Side-chain swaps in a minibinder against a leucine-rich repeat protein

A tryptophan sat in a loop of the target, a leucine-rich repeat protein from Owenweeksia hongkongensis, with aspartates close by and lysines and arginines around them. A 64-residue minibinder with three helices was modelled against this site. Every structure and binding outcome here was computed, and none was measured.

Target sequence: MIWSMPARFFLLTSALLFVASSGFCQKFKNLETALKSPEKVTTLELRKDKLTSIPSEILAFKNLEILDLSNNQISEVKVDLSVLTKLHTIILSKNKLARFPMEFSSIPNLKILGLDRNPIDSIPDAIIQFRALEQLDLWDCDIEYVSLEILNMPNLSYLDLRNTYFKSEELKWISEGSKTIELKSTYGCNCD

Starting binder: MDKDEAEDLLIYVWREYNDRKKIIMKIDEKEEEKFLDKLSKIDDEEEATEEIEKFLQKVVDEQQ

Each mutant was compared with the parent sequence, meaning the best design up to that point.

With Lys3Glu and Ile24Val, predicted binding was improved. Lys3, on the binder's first helix, had only grazed the target's Lys48, a like charge. Glu3 formed a salt bridge with that lysine, while the binder's Asp4 lost its own. In the loop after the helix, Val24 lay against the target's Asn163 and Thr186 as isoleucine had. The charge reversal was the likelier cause, though it was not tested alone. Both swaps entered the parent sequence.

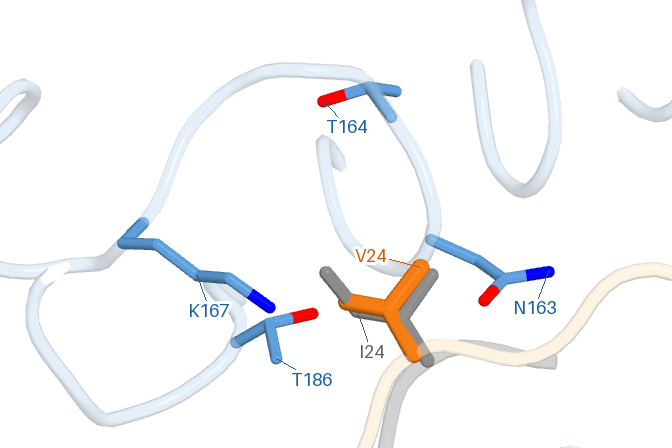
Ile24Val near target Asn163 and Thr186, with the old side chain gray, the new one orange and target residues blue. Each close-up shows one of several predicted models, with close polar atoms joined by dashes; a bond that most other predictions lack is treated as absent in the text.

Glu3Trp, Tyr12Val, Lys22Trp and Val24Thr left predicted binding essentially unchanged. Trp3 rested against the target's Lys48 in place of the salt bridge, and position 12 made no lasting contact before or after. In the loop, Trp22 kept the contact with target Tyr187, and Thr24 those with Asn163 and Thr186. New packing may have offset the lost charge pair. The parent sequence stayed.

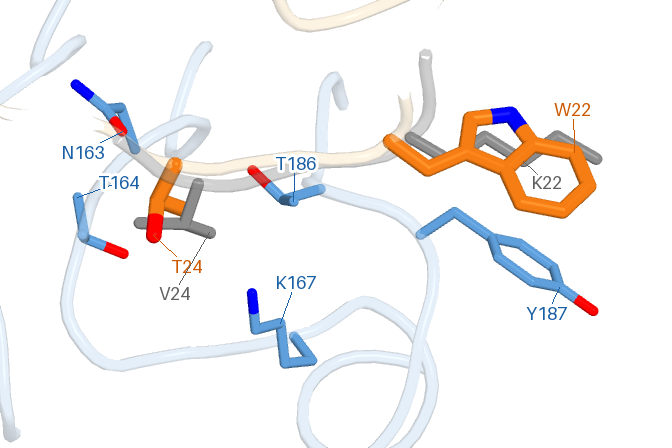
Val24Thr and Lys22Trp near target Asn163, Thr186 and Tyr187.

The mutant carrying Lys22Gly and Met25Leu was expected to be a weaker binder. Lys22 had lain along the target's Tyr187, and glycine had no side chain to take its place. Position 25 lost its backbone hydrogen bond to target Asn163. Since leucine offers the same backbone groups as methionine, a loop loosened by glycine was a plausible cause.

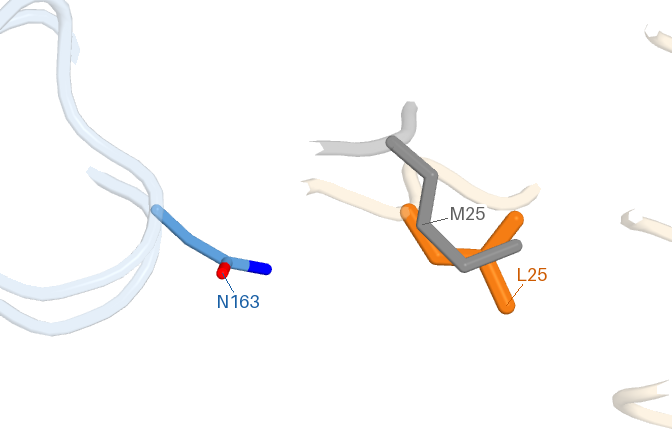
Met25Leu beside target Asn163.

Computed binding went down sharply with Glu16Tyr and Asp19Gly. Position 16 stayed clear of the target, but Asp19, late in the first helix, had formed a salt bridge with target Arg162, which glycine merely brushed. Losing that pair probably mattered, and glycine also tends to destabilize helices. New hydrogen bonds from the binder's Arg15 and Asn18 did not make up the difference.

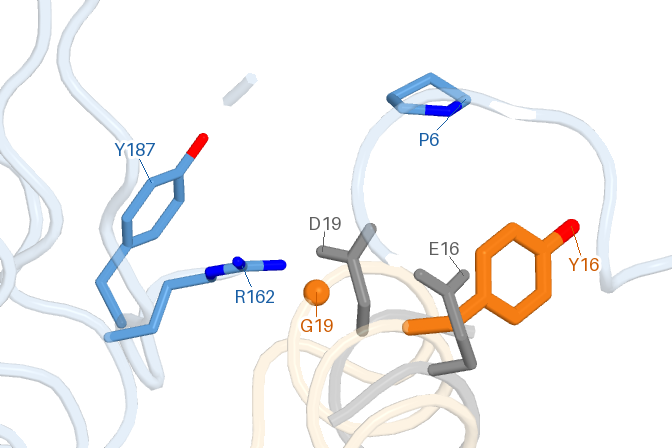
Asp19Gly and Glu16Tyr with target Pro6, Arg162 and Tyr187.

Lys22Tyr with Glu32Asp was computed to be strongly unfavorable. Tyr22 still met the target's Tyr187. On the second helix, Glu32 had bridged target Lys94 and Arg117, whereas aspartate, shorter by one methylene, reached only Lys94. The binder moved, and its Asn18 and Met25 lost their hydrogen bonds to target Asn163. This suggested that the acid needed length as well as charge.

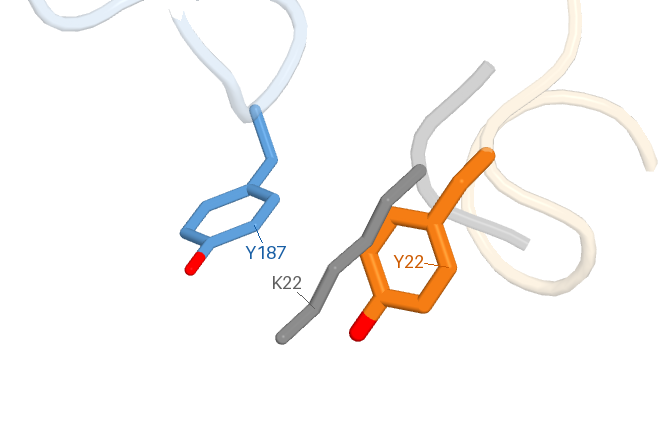
Lys22Tyr beside target Tyr187.

Ile11Val and Asn18Ala, both in the first helix, were predicted to improve binding. Ile11 had sat against the target's Arg117 and Trp139, which valine only skimmed, and Ala18 gave up a hydrogen bond to target Asn163. The binder's Tyr12 gained contact with target Met5. These contacts did not readily explain the gain, although alanine suits a helix better than asparagine does. Both swaps joined the parent sequence.

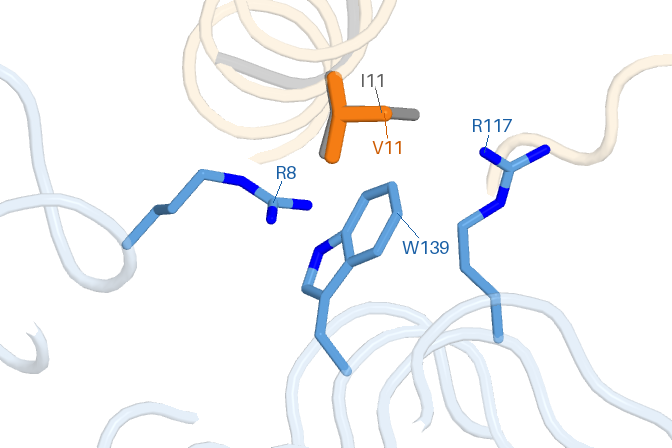
Ile11Val near target Arg8, Arg117 and Trp139.

Predicted binding was reduced by Asp4Thr, Lys22Leu, Ile23Tyr and Met25Trp. Thr4 stayed against the target's Arg47 without aspartate's salt bridge. Leu22 left target Tyr187, Tyr23 made only glancing contacts, and Trp25 leaned on target Thr164 and Tyr165 as the binder settled differently. The backbone hydrogen bond to target Asn163 passed from position 25 to Val24, and the binder's Lys26 lost its bond to that residue. The bulkier loop may have fitted less well.

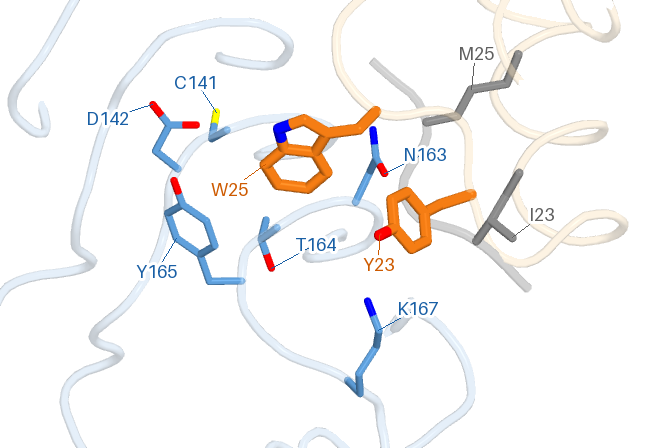
Met25Trp and Ile23Tyr near target Asn163, Thr164, Tyr165 and Lys167.

Val13Ala together with Glu32Gly was predicted to impair binding. Position 13 had no lasting hold on the target in either form. Gly32 gave up the salt bridges to target Lys94 and Arg117, and the binder changed position. As with aspartate there, the loss probably reflected a second helix less firmly tied to this basic patch.

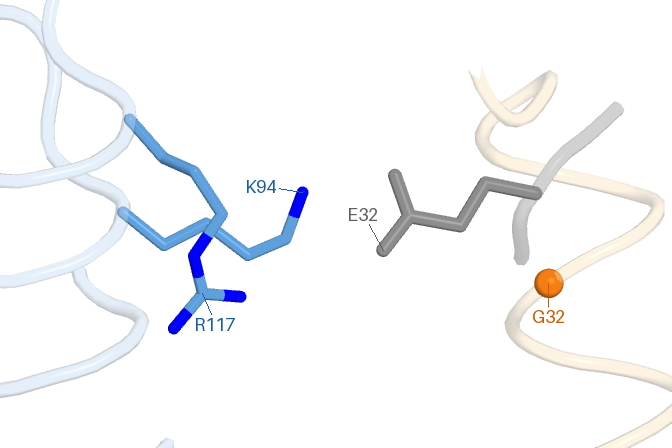
Glu32Gly with target Lys94 and Arg117.

For Glu7Asp and Ile52Thr, computed binding stayed about level. Asp7, in the first helix, kept glutamate's salt bridges to the target's Arg47, Lys94 and Arg117, but not its hydrogen bond to Asn71. Position 52, in the third helix, was away from the interface. With positive charges on several sides, position 7 apparently could accept a shorter acid. Neither swap was kept.

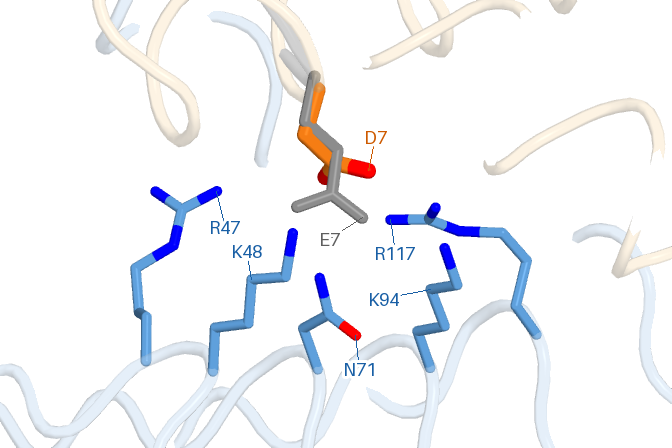
Glu7Asp among target Arg47, Asn71, Lys94 and Arg117.

The Arg15Leu and Glu29Asp mutant was expected to be a far weaker binder. No reliable placement on the target emerged, so its contacts were unknown. In the parent sequence, Arg15 of the first helix had lain against target Trp139 and formed salt bridges with Asp116, Asp137 and Asp160, while Glu29 of the second had paired with target Lys96. Leucine could not balance an aspartate cluster, which made it the likelier culprit.

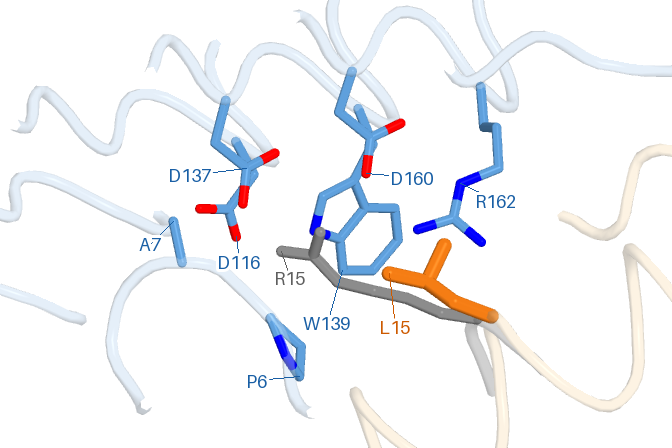
Arg15Leu at target Asp116, Asp137, Trp139 and Asp160.

Glu7Gln, Trp14Met, Ala18Val and Glu32Met greatly reduced predicted binding. This mutant could not be positioned with confidence either. It neutralized both acids that had engaged the target's Lys94 and Arg117, and removed the ring that had rested on target Arg117 and Trp139. Ala18 had only been near target Asn163. Lost charge pairing and lost packing could both have contributed.

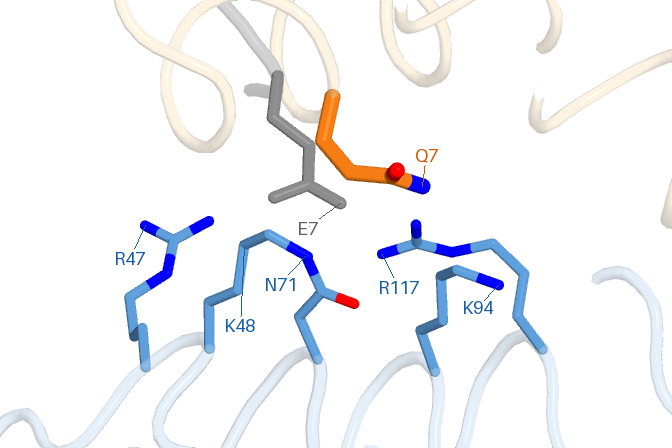
Glu7Gln among target Arg47, Asn71, Lys94 and Arg117.

Trp14Phe with Arg15Gly was computed to be highly unfavorable. Again the binding arrangement was left uncertain. These neighbors had both contacted the target's Trp139. Phenylalanine retained a smaller aromatic ring, but glycine left nothing to pair with the target's aspartates. The result pointed toward Arg15 again, without separating it from Trp14.

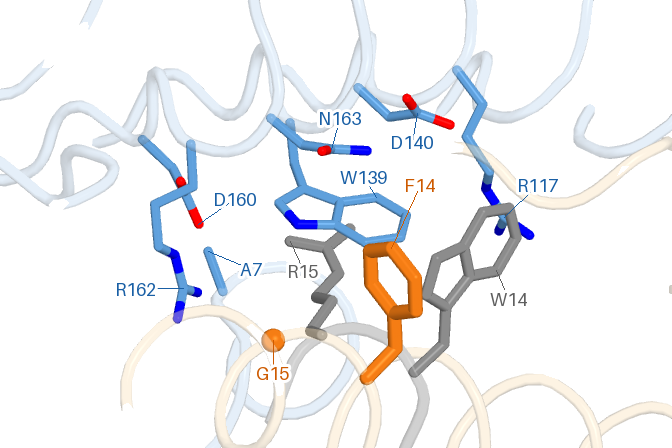
Arg15Gly and Trp14Phe near target Arg117, Trp139 and Asp160.

Predicted binding was about the same after Asp4Glu and Leu9Met. Glu4 traded a salt bridge with the target's Arg47 for one with Lys29, while still lying against Arg47 and near the like-charged Glu45. Position 9 made no lasting contact either way. One charge pair seemed to stand in for another, and the parent sequence was retained.

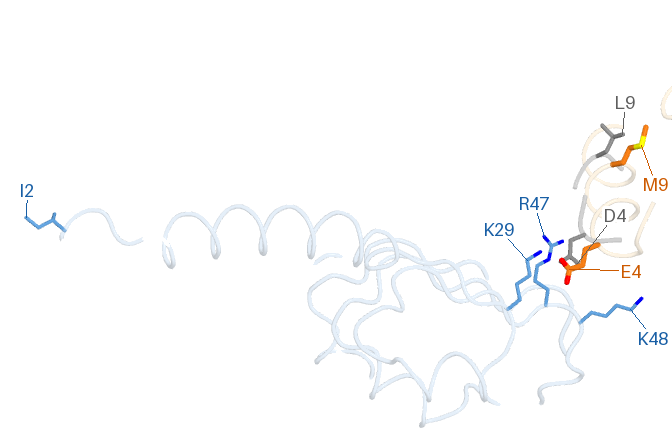
Asp4Glu and Leu9Met near target Lys29, Arg47 and Lys48.

With Glu3Tyr, Leu9Ile, Glu32Asp and Thr49Asn, computed binding went down steeply. Tyr3 lost the salt bridge to target Lys48, and Asp32 held neither Lys94 nor Arg117. The binder took up a different position, in which Ile9 brushed target Phe9 and Asn49, on the third helix, met target Trp3. New salt bridges from the binder's Asp2 and Glu16 did not compensate. Shortening Glu32 was again a likely contributor.

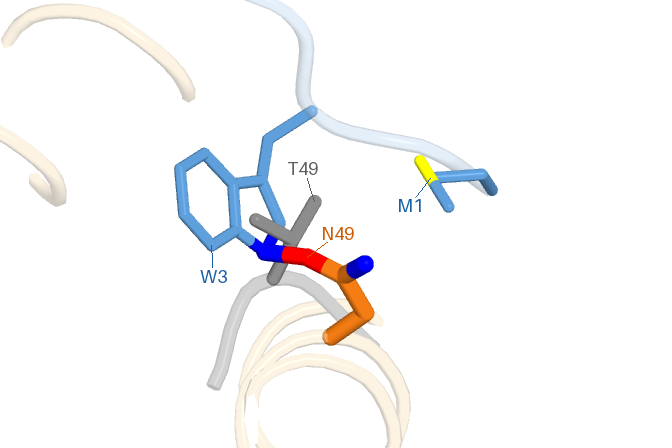
Thr49Asn near target Met1 and Trp3, with the old binder laid onto the new pose.

Tyr12Lys, Lys22Gln, Ile23Val and Val24Gly gave a mutant expected to be a weaker binder. Lys12 lost tyrosine's contacts with the target's Met5 and Pro6. Gln22 stayed on target Tyr187, but Val23 drew away from the target, and Gly24 no longer filled the space against Asn163 and Tyr165. The binder was displaced, perhaps because of thinner packing and a more flexible loop.

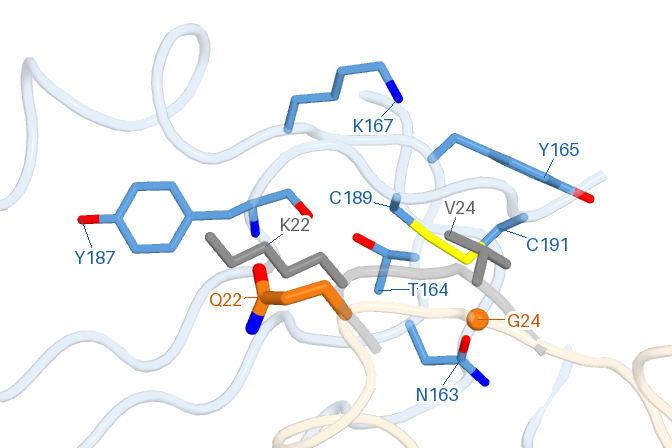
Val24Gly and Lys22Gln near target Asn163, Tyr165 and Tyr187.

The combination of Glu3Tyr, Asp4Ser, Val11Trp and Arg15Tyr was predicted to impair binding. Tyr3 and Ser4 gave up salt bridges to the target's Lys48 and Arg47, though both stayed in contact and serine added hydrogen bonds. Trp11 reached target Phe9, Ser70, Ser93 and Lys94. Tyr15 lay against target Trp139 and hydrogen-bonded to Arg8, Asp116 and Asp137. The binder was repositioned, and its Glu7 lost the salt bridge to target Arg117. Tyrosine's ring and hydroxyl may have replaced part of arginine's role, but could not supply its charge.

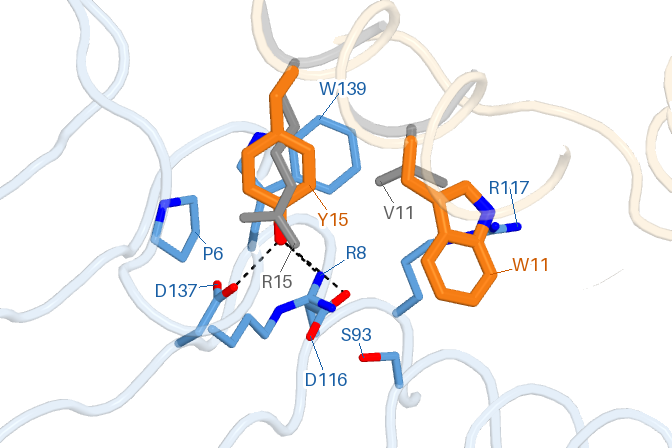
Arg15Tyr and Val11Trp near target Ser93, Asp116, Asp137 and Trp139.

Computed binding went up with Asp4Asn, Met25Leu, Ile52Thr and Val60Leu. Asn4 stayed against the target's Arg47, losing the salt bridge but also the like-charge encounter with Glu45. Leu25 kept the backbone hydrogen bond to target Asn163, suggesting that glycine at 22 had been the earlier problem. Thr52 and Leu60, in the third helix, remained outside the interface. The binder's Glu33 gained a salt bridge to target Lys94, and Glu7 settled against target Asn71. Relief of repulsion may have helped, but no swap could be credited alone. All were carried forward.

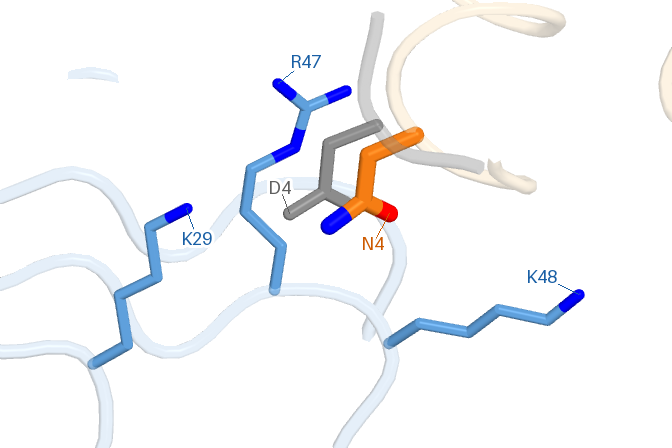
Asp4Asn near target Lys29, Arg47 and Lys48.

That mutant was the best design overall, with a confidently modelled interface and predicted binding greatly improved over the start. It carried Lys3Glu, Asp4Asn, Ile11Val, Asn18Ala, Ile24Val, Met25Leu, Ile52Thr and Val60Leu.

Final binder: MDENEAEDLLVYVWREYADRKKIVLKIDEKEEEKFLDKLSKIDDEEEATEETEKFLQKVLDEQQ

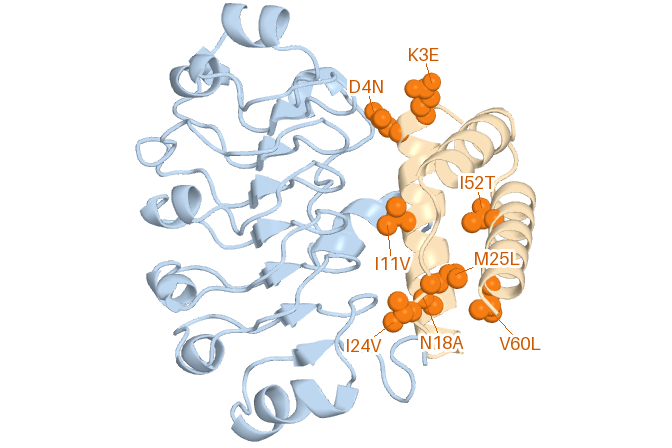
The final complex, with the target pale blue, the binder pale orange and side chains that differ from the start as orange spheres.

The predictions favored a binder that matched the target's charges on either side of Trp139. Binder Arg15 supplied a long, positive side chain for target Asp116, Asp137 and Asp160, with Trp14 providing a broad ring against Trp139 and Arg117. Acids faced the target's basic residues: Glu3 at Lys48, Glu7 and Asp8 at Arg47, Asp19 at Arg162, and Glu32 at Lys94 and Arg117, backed by Glu33. Position 7 tolerated aspartate, while position 32 appeared to need glutamate's reach. Neutral asparagine suited position 4, and smaller side chains suited 11 and 18. In the loop, the favored design held target Asn163 through Val24, the Leu25 backbone and Lys26, which also paired with target Asp140.

The things to avoid, each seen only alongside other swaps, were replacing Arg15, shortening or neutralizing Glu32, and putting glycine at binder positions 19, 22 or 24.